# Designing a minibinder against UPF0102 protein NPH_4353

The target is UPF0102 protein NPH_4353.

Target sequence: MTRERLELGKQGEALAFEEITRLGYKNIVKNYRCRLGEVDLVARDGDVLVFIEIKTRKGRSTGFAKEAVNLRKQKQLSKVALNYMKQNNCNDVSARFDVVAVSMERGHPRIEVIKNAFELAYG

Starting binder sequence: MNFKKELKKILRSSFEKSEGPFYFPKLKEDEDGEKHLKLLIVTNIKDKKKREKKTKIIQKKLKNLLKKYGVEKLFLRMEAAQ

Co-folded model of the target and the binder:
């Protein structure tokens, strides 16, 4: 179980990276960490700075992409995003949060990118 | 998209460099099919009254852009950076 979940997560991250690359996202940073938490990917979609959460599971893809990132995670990701932008002097930058949902049904991946999946959870 | 570029141009002209704004725009349709823009701006402006004044100025600057692109509502918030 634990080893299987680690491998599933690694597969999901690799597939998510490949998919956003195919969609034209640039300057992809993997696994940004600071003392406030971590974000799976940071990238650029044109002039927009994108903070990306990857969701991976085994089983059917039906409804998975629509499952919301919970509010606690949204707040954590928001804090990390603001910290990243401050530390990297991202003045006058538009930003957003995307989710990449990866489903592994019997080894067959389905990948969905939800742009603007949630708003900055400030407060 | 031209809307995003024009929006950024207006926002960029509305702040001094030291005010360090970050923008979180989201254009969406409500249940009636009306387009609205939710815009959160995080800025180094500490004075709440200055932020309120700038919010009103930006709302006025955006009027023509929103009309041009059929955006019916604007929900603009400006918060101080922590």
């Amino acid at each position: 179980m634990t080893r299987e979940r680690l491998e599933l997560g690694k597969q999901g991250e690799a597939l998510a990276f490949e998919e956003i690359t195919r969609l034209g996202y640039k300057n992809i940073v993997k696994n940004y960490r600071c003392r406030l938490g971590e974000v799976d990917l940071v990238a650029r979609d044109g002039d927009v700075l994108v903070f990306i959460e990857i969701k991976t599971r085994k089983g059917r893809s039906t409804g998975f992409a629509k499952e919301a990132v919970n509010l606690r995670k949204q707040k954590q990701l928001s804090k990390v995003a603001l910290n990243y932008m401050k530390q990297n002097n991202c003045n006058d930058v538009s930003a957003r949060f995307d989710v990449v949902a990866v489903s592994m049904e019997r080894g067959h991946p389905r990948i969905e990118v939800i742009k603007n999946a949630f708003e900055l959870a400030y407060g | 998209m031209n809307f995003k570029k024009e929006l950024k141009k207006i926002l960029r002209s509305s702040f001094e460099k030291s005010e360090g704004p970050f923008y979180f725009p989201k254009l969406k349709e409500d249940e009636d099919g009306e387009k609205h823009l939710k815009l959160l701006i995080v800025t180094n402006i500490k004075d709440k009254k200055k932020r309120e004044k700038k919010t009103k100025i930006i709302q006025k600057k955006l009027k023509n852009l929103l009309k041009k692109y059929g955006v019916e509502k604007l929900f603009l918030r400006m918060e101080a950076a922590q």

All structures and outcomes here are computed predictions, and none comes from an experiment.

## 1. Gly20Leu and Phe24Trp

The starting binder is the current lead. Its loop residue Gly20 only grazes target Asn91, while Phe24, on its first strand, rests against target Leu82, Met85, Ala95, Phe97 and Leu120. Together, Gly20Leu and Phe24Trp are predicted to destabilize the complex and are dropped. No reliable binding arrangement emerges. Tryptophan may be too bulky for this hydrophobic pocket, but either mutation could be responsible.

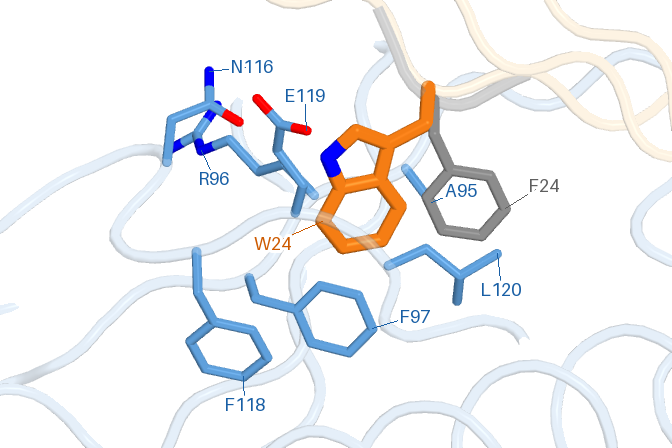
Phe24Trp laid onto the current lead's pose near target Ala95, Phe97 and Leu120, with the old side chain gray, the new one orange and target residues blue. These views use one predicted model apiece and draw its polar contacts as dashes; the text goes by what most predictions agree on, which may be fewer bonds.

## 2. Tyr23Val

Binder Tyr23, on the first strand, lies against target Asp92 and hydrogen-bonds to it, while its backbone pairs with those of target Val93 and Ala95. Valine here is predicted to destabilize the complex, so tyrosine stays. The mutant cannot be placed with confidence. Valine generally suits strands, which suggests that what is missing is tyrosine's reach or hydroxyl group.

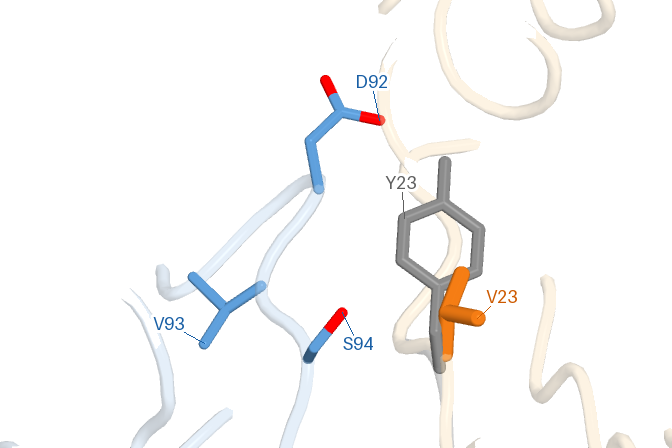
Tyr23Val laid onto the current lead's pose, beside target Asp92, Val93 and Ser94.

## 3. Phe24Leu

This mutation puts leucine where binder Phe24 meets the nonpolar patch around target Met85, Phe97 and Leu120. The prediction is a less stable complex, and the current lead stands. Where the mutant would sit is uncertain. Leucine is hydrophobic too, but it probably fills the pocket less completely than a broad, flat ring.

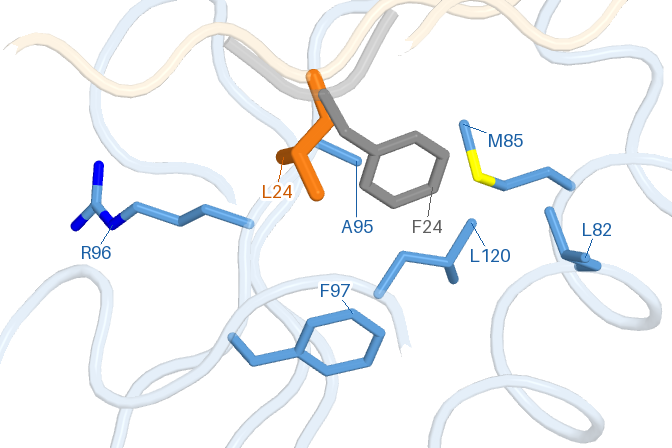
Phe24Leu laid onto the current lead's pose, among target Leu82, Met85, Ala95, Phe97 and Leu120.

## 4. Ala80Leu

Ala80, on the binder's third strand, hydrogen-bonds to target Tyr122 through its backbone. With leucine, predicted stability is essentially unchanged, and the mutation is not kept. The same hydrogen bond persists. A backbone contact can be indifferent to the side chain, and the extra carbons appear to find no partner on the target.

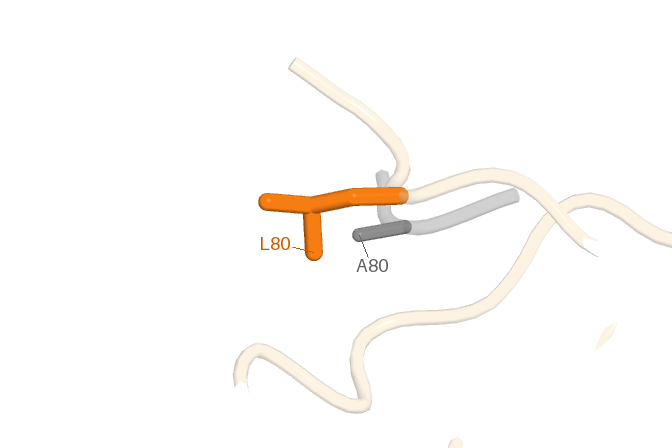
Ala80Leu, with no target residue near enough to be drawn.

## 5. Phe24Trp and Lys26Arg

Binder Phe24 occupies the hydrophobic pocket. Farther along the strand, Lys26 touches target Asn116 and Glu119 and hydrogen-bonds to the Asn116 backbone. Enlarging both, with Phe24Trp and Lys26Arg, is predicted to destabilize the complex, so neither is retained. There is no dependable pose to inspect. Both tryptophan mutants fare poorly, consistent with a crowded pocket, although neither tests tryptophan alone.

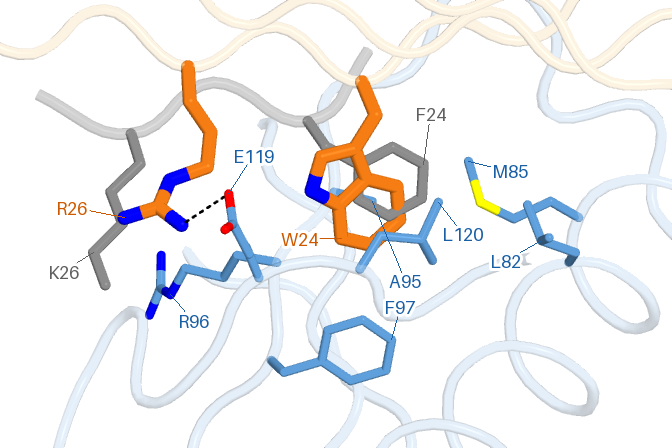
Phe24Trp and Lys26Arg, with target Leu82, Met85, Phe97, Glu119 and Leu120.

## 6. Phe22Gly

Phe22, on the binder's first strand, leans on target Met85, Cys90 and Asn91. Removing its side chain is predicted to destabilize the complex, leaving the current lead in place. The mutant has no well-defined position on the target. Glycine offers no nonpolar cover for the methionine and cysteine, and its flexibility may also loosen the strand.

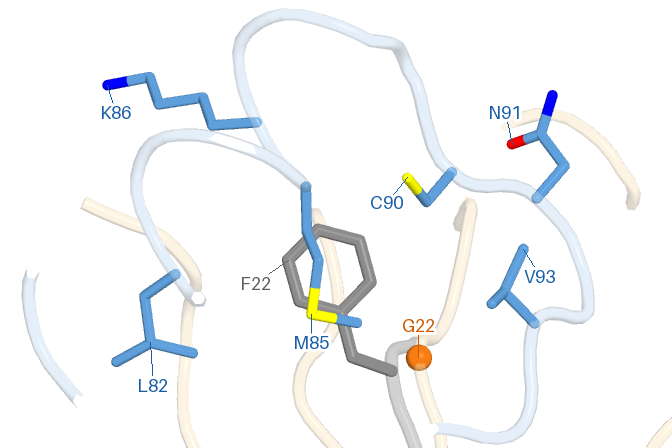
Phe22Gly near target Met85, Cys90 and Asn91.

## 7. Tyr23Thr

Threonine replaces the binder tyrosine that lies against target Asp92 and hydrogen-bonds to it. The complex is predicted to lose stability, and the mutant is set aside. Its contacts cannot be assigned reliably. Threonine carries a hydroxyl, but close to the backbone and without a ring, so that group alone seems insufficient.

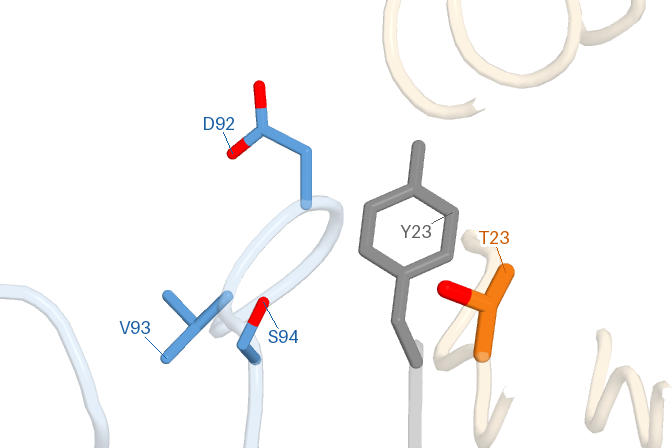
Tyr23Thr beside target Asp92, Val93 and Ser94.

## 8. Tyr23Pro

Here proline goes where binder Tyr23 makes backbone hydrogen bonds with target Val93 and Ala95. This mutation is predicted to destabilize the complex and is discarded. No convincing pose results. Proline lacks an amide hydrogen and restricts backbone angles, so it likely disturbs strand pairing as well as removing the tyrosine side chain.

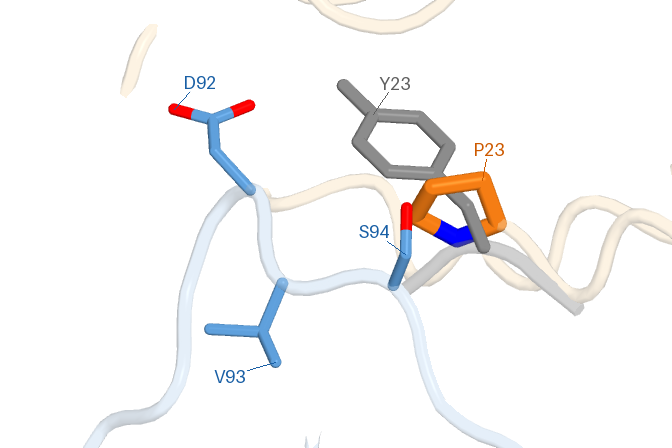
Tyr23Pro laid onto the current lead's pose, next to target Asp92, Val93 and Ser94.

## 9. Phe22Glu

Glutamate takes the place of the binder ring that touches target Met85, Cys90 and Asn91. A large destabilization is predicted, and the current lead is unchanged. The binder's placement becomes uncertain. Burying a carboxylate against a largely nonpolar surface means stripping away its water with little compensation, which may explain why glutamate fares even worse than glycine.

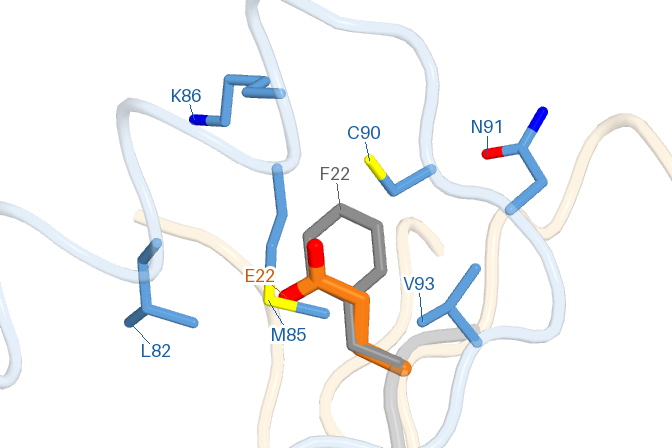
Phe22Glu laid onto the current lead's pose, near target Met85, Lys86, Cys90 and Asn91.

## 10. Leu40Gly

Leu40, on the binder's second strand, contacts target Leu120. Cutting it back to glycine leaves predicted stability about the same, and leucine is retained. Gly40 makes no consistent contact with the target, and binder Pro25 loses touch with target Ser94. Apparently neither lost contact contributes much: being at the interface does not make a side chain important.

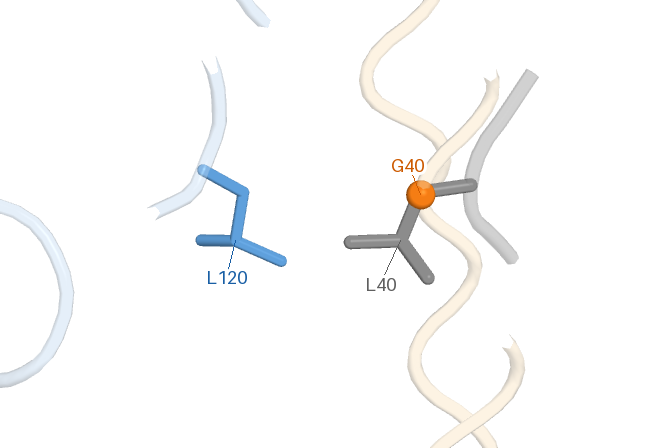
Leu40Gly beside target Leu120.

## 11. Phe22Leu

Leucine replaces binder Phe22 opposite target Met85, Cys90 and Asn91. The mutation is predicted to stabilize the complex, and this mutant becomes the current lead.

Leu22 keeps the contacts with target Met85 and Cys90, but not Asn91. Binder Tyr23 now also rests on target Val93. Meanwhile, binder Pro25 leaves target Ser94, and binder Gln82 loses its backbone hydrogen bond to target Lys86. Taken with glycine and glutamate, this suggests that position 22 needs a hydrophobic side chain, and that one smaller than phenylalanine lets the strand settle better.

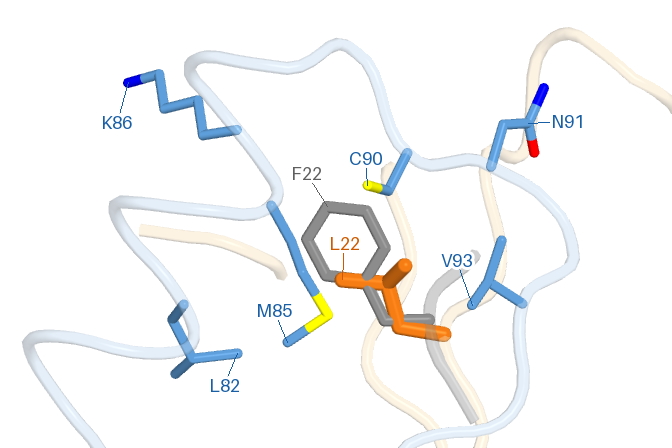
Phe22Leu with target Met85, Cys90, Asn91 and Val93.

## 12. Glu79Val and Ala81Phe

Glu79, on the binder's third strand, lies against target Tyr122, which Ala81 in the following loop only brushes. Combining Glu79Val and Ala81Phe is predicted to stabilize the complex, so both join Leu22 in the current lead. Val79 maintains the contact with target Tyr122, and Phe81 reaches target Leu82. Added nonpolar contact is a plausible cause, but the share of each mutation is unknown.

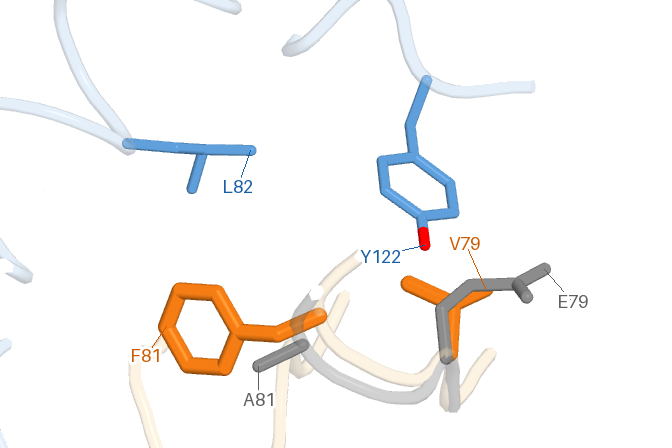
Glu79Val and Ala81Phe with target Leu82 and Tyr122.

## 13. Tyr23His

In the current lead, Tyr23 lies across target Asp92, Val93 and Ser94, with its hydrogen bonds intact. Histidine is predicted to destabilize the complex severely and is not adopted. The binder takes a different pose, in which His23 merely skims target Leu82 and Tyr122. A smaller, more polar ring seems unable to hold the strand in its original pairing.

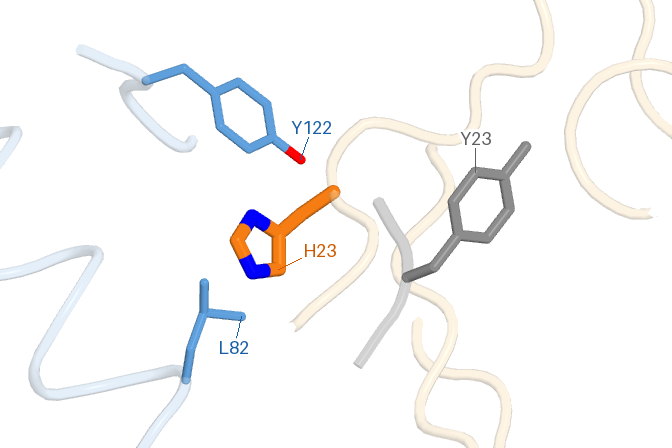
Tyr23His near target Leu82 and Tyr122, with the old binder laid onto the new pose.

## 14. Leu40His

This mutant puts histidine at binder position 40, where leucine touches target Leu120. The predicted complex is much more stable, and Leu40His is carried into the current lead.

His40 still contacts target Leu120, but also lies against target Tyr122 and hydrogen-bonds to target Glu119 and Tyr122. Its ring offers both a flat surface and polar nitrogens, which likely suits this mixed patch. The glycine mutant suggests that leucine adds little here, yet a position with a dispensable side chain can still have much to offer.

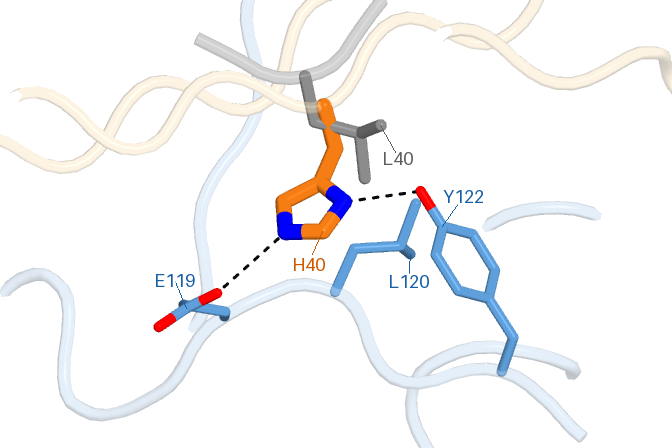
Leu40His with target Glu119, Leu120 and Tyr122.

## 15. Pro21Tyr

Pro21, in the loop before the binder's first strand, touches target Asp92 and shares a backbone hydrogen bond with it. Tyrosine is predicted to destabilize the complex greatly, so proline stays.

Tyr21 retains those contacts and adds backbone hydrogen bonds with target Cys90 and Val93. Binder Leu22, Phe24 and Val42 gain contacts with target Val93, Arg96 and Met85, respectively. However, Lys8 and Arg12 on the binder's first helix lose contacts with target Asp92, including a hydrogen bond from Lys8 to its backbone. Proline's rigidity may help position that helix, though the contacts alone do not explain so large a setback.

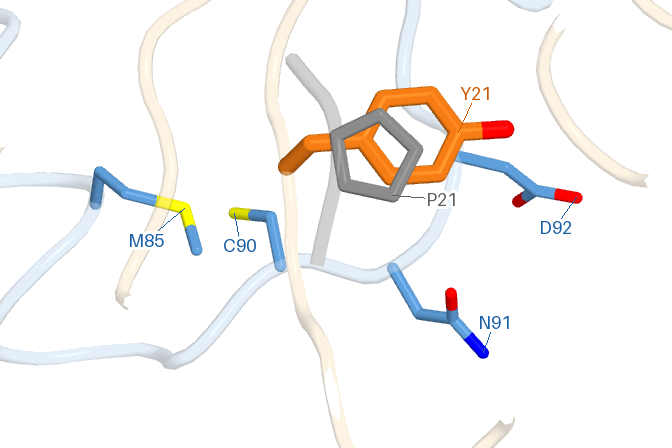
Pro21Tyr with target Met85, Cys90, Asn91 and Asp92.

## 16. Phe24Leu

Phe24Leu is now made in a binder carrying Leu22, His40, Val79 and Phe81, where Phe24 still meets target Leu82, Met85, Ala95, Phe97 and Leu120. Predicted stability falls sharply, and phenylalanine is kept. Once again, no trustworthy pose emerges. The gains elsewhere apparently cannot make up for an underfilled pocket, even though the same substitution helps at position 22.

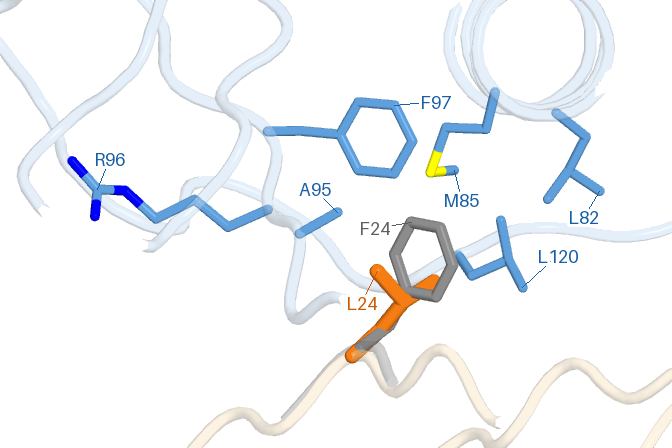
Phe24Leu laid onto the current lead's pose, with target Leu82, Met85, Ala95, Phe97 and Leu120.

## 17. Tyr23His and Lys26Pro

Binder Tyr23 contacts the target from Asp92 to Ala95. Binder Lys26 hydrogen-bonds to the backbone of target Asn116 and lies against target Asn116, Phe118 and Glu119. Tyr23His with Lys26Pro is predicted to destabilize the complex strongly, and both are rejected. The binding geometry is unresolved. Proline may distort the strand, but histidine is already very damaging alone, so proline's effect cannot be judged.

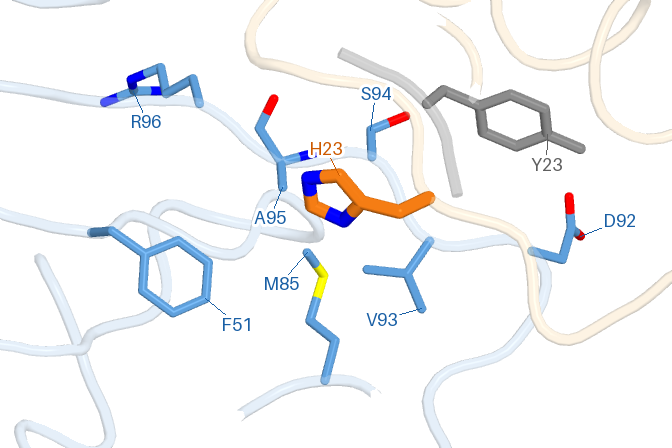
Tyr23His laid onto the current lead's pose, near target Asp92, Val93, Ser94 and Ala95.

## The best design and what the target favors

The best design is mutant 14, which carries Phe22Leu, Leu40His, Glu79Val and Ala81Phe. Its interface is modelled with confidence, and its complex is predicted to be far more stable than the starting one.

Its sequence: MNFKKELKKILRSSFEKSEGPLYFPKLKEDEDGEKHLKLHIVTNIKDKKKREKKTKIIQKKLKNLLKKYGVEKLFLRMVAFQ

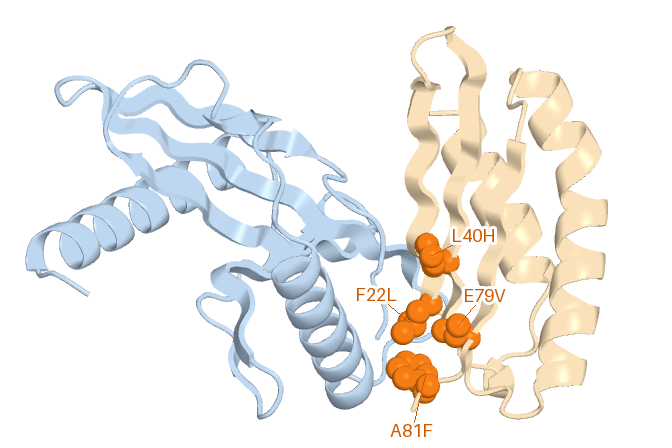
The whole final complex, with the target pale blue, the binder pale orange and the side chains that differ from the start as orange spheres.

The predictions favor a binder whose first strand pairs with the target backbone at Val93 and Ala95, with binder positions 22 to 24 carrying the core of the interface. Among the residues tried, they prefer hydrophobic leucine at 22, against target Met85 and Cys90. Position 23 does best with tyrosine, which both covers and hydrogen-bonds to target Asp92. Position 24 does best with phenylalanine, in the pocket formed by target Leu82, Met85, Ala95, Phe97 and Leu120. Just before the strand, proline is preferred to tyrosine at 21.

Around this core, the predictions favor histidine at binder position 40, where it can hydrogen-bond to target Glu119 and Tyr122. Binder Val79 and Phe81 are supported only as a pair, and the Phe81 contact with target Leu82 is not evident in the best design. Binder Lys26 and Lys38 both meet target Glu119, the latter through a salt bridge, but neither is tested alone. Binder position 80 accepts alanine or leucine.

The predictions argue against glycine or a negative charge at binder position 22, smaller side chains or proline at 23, and leucine at 24. Tryptophan at 24 also looks unfavorable, although that evidence comes only from double mutants.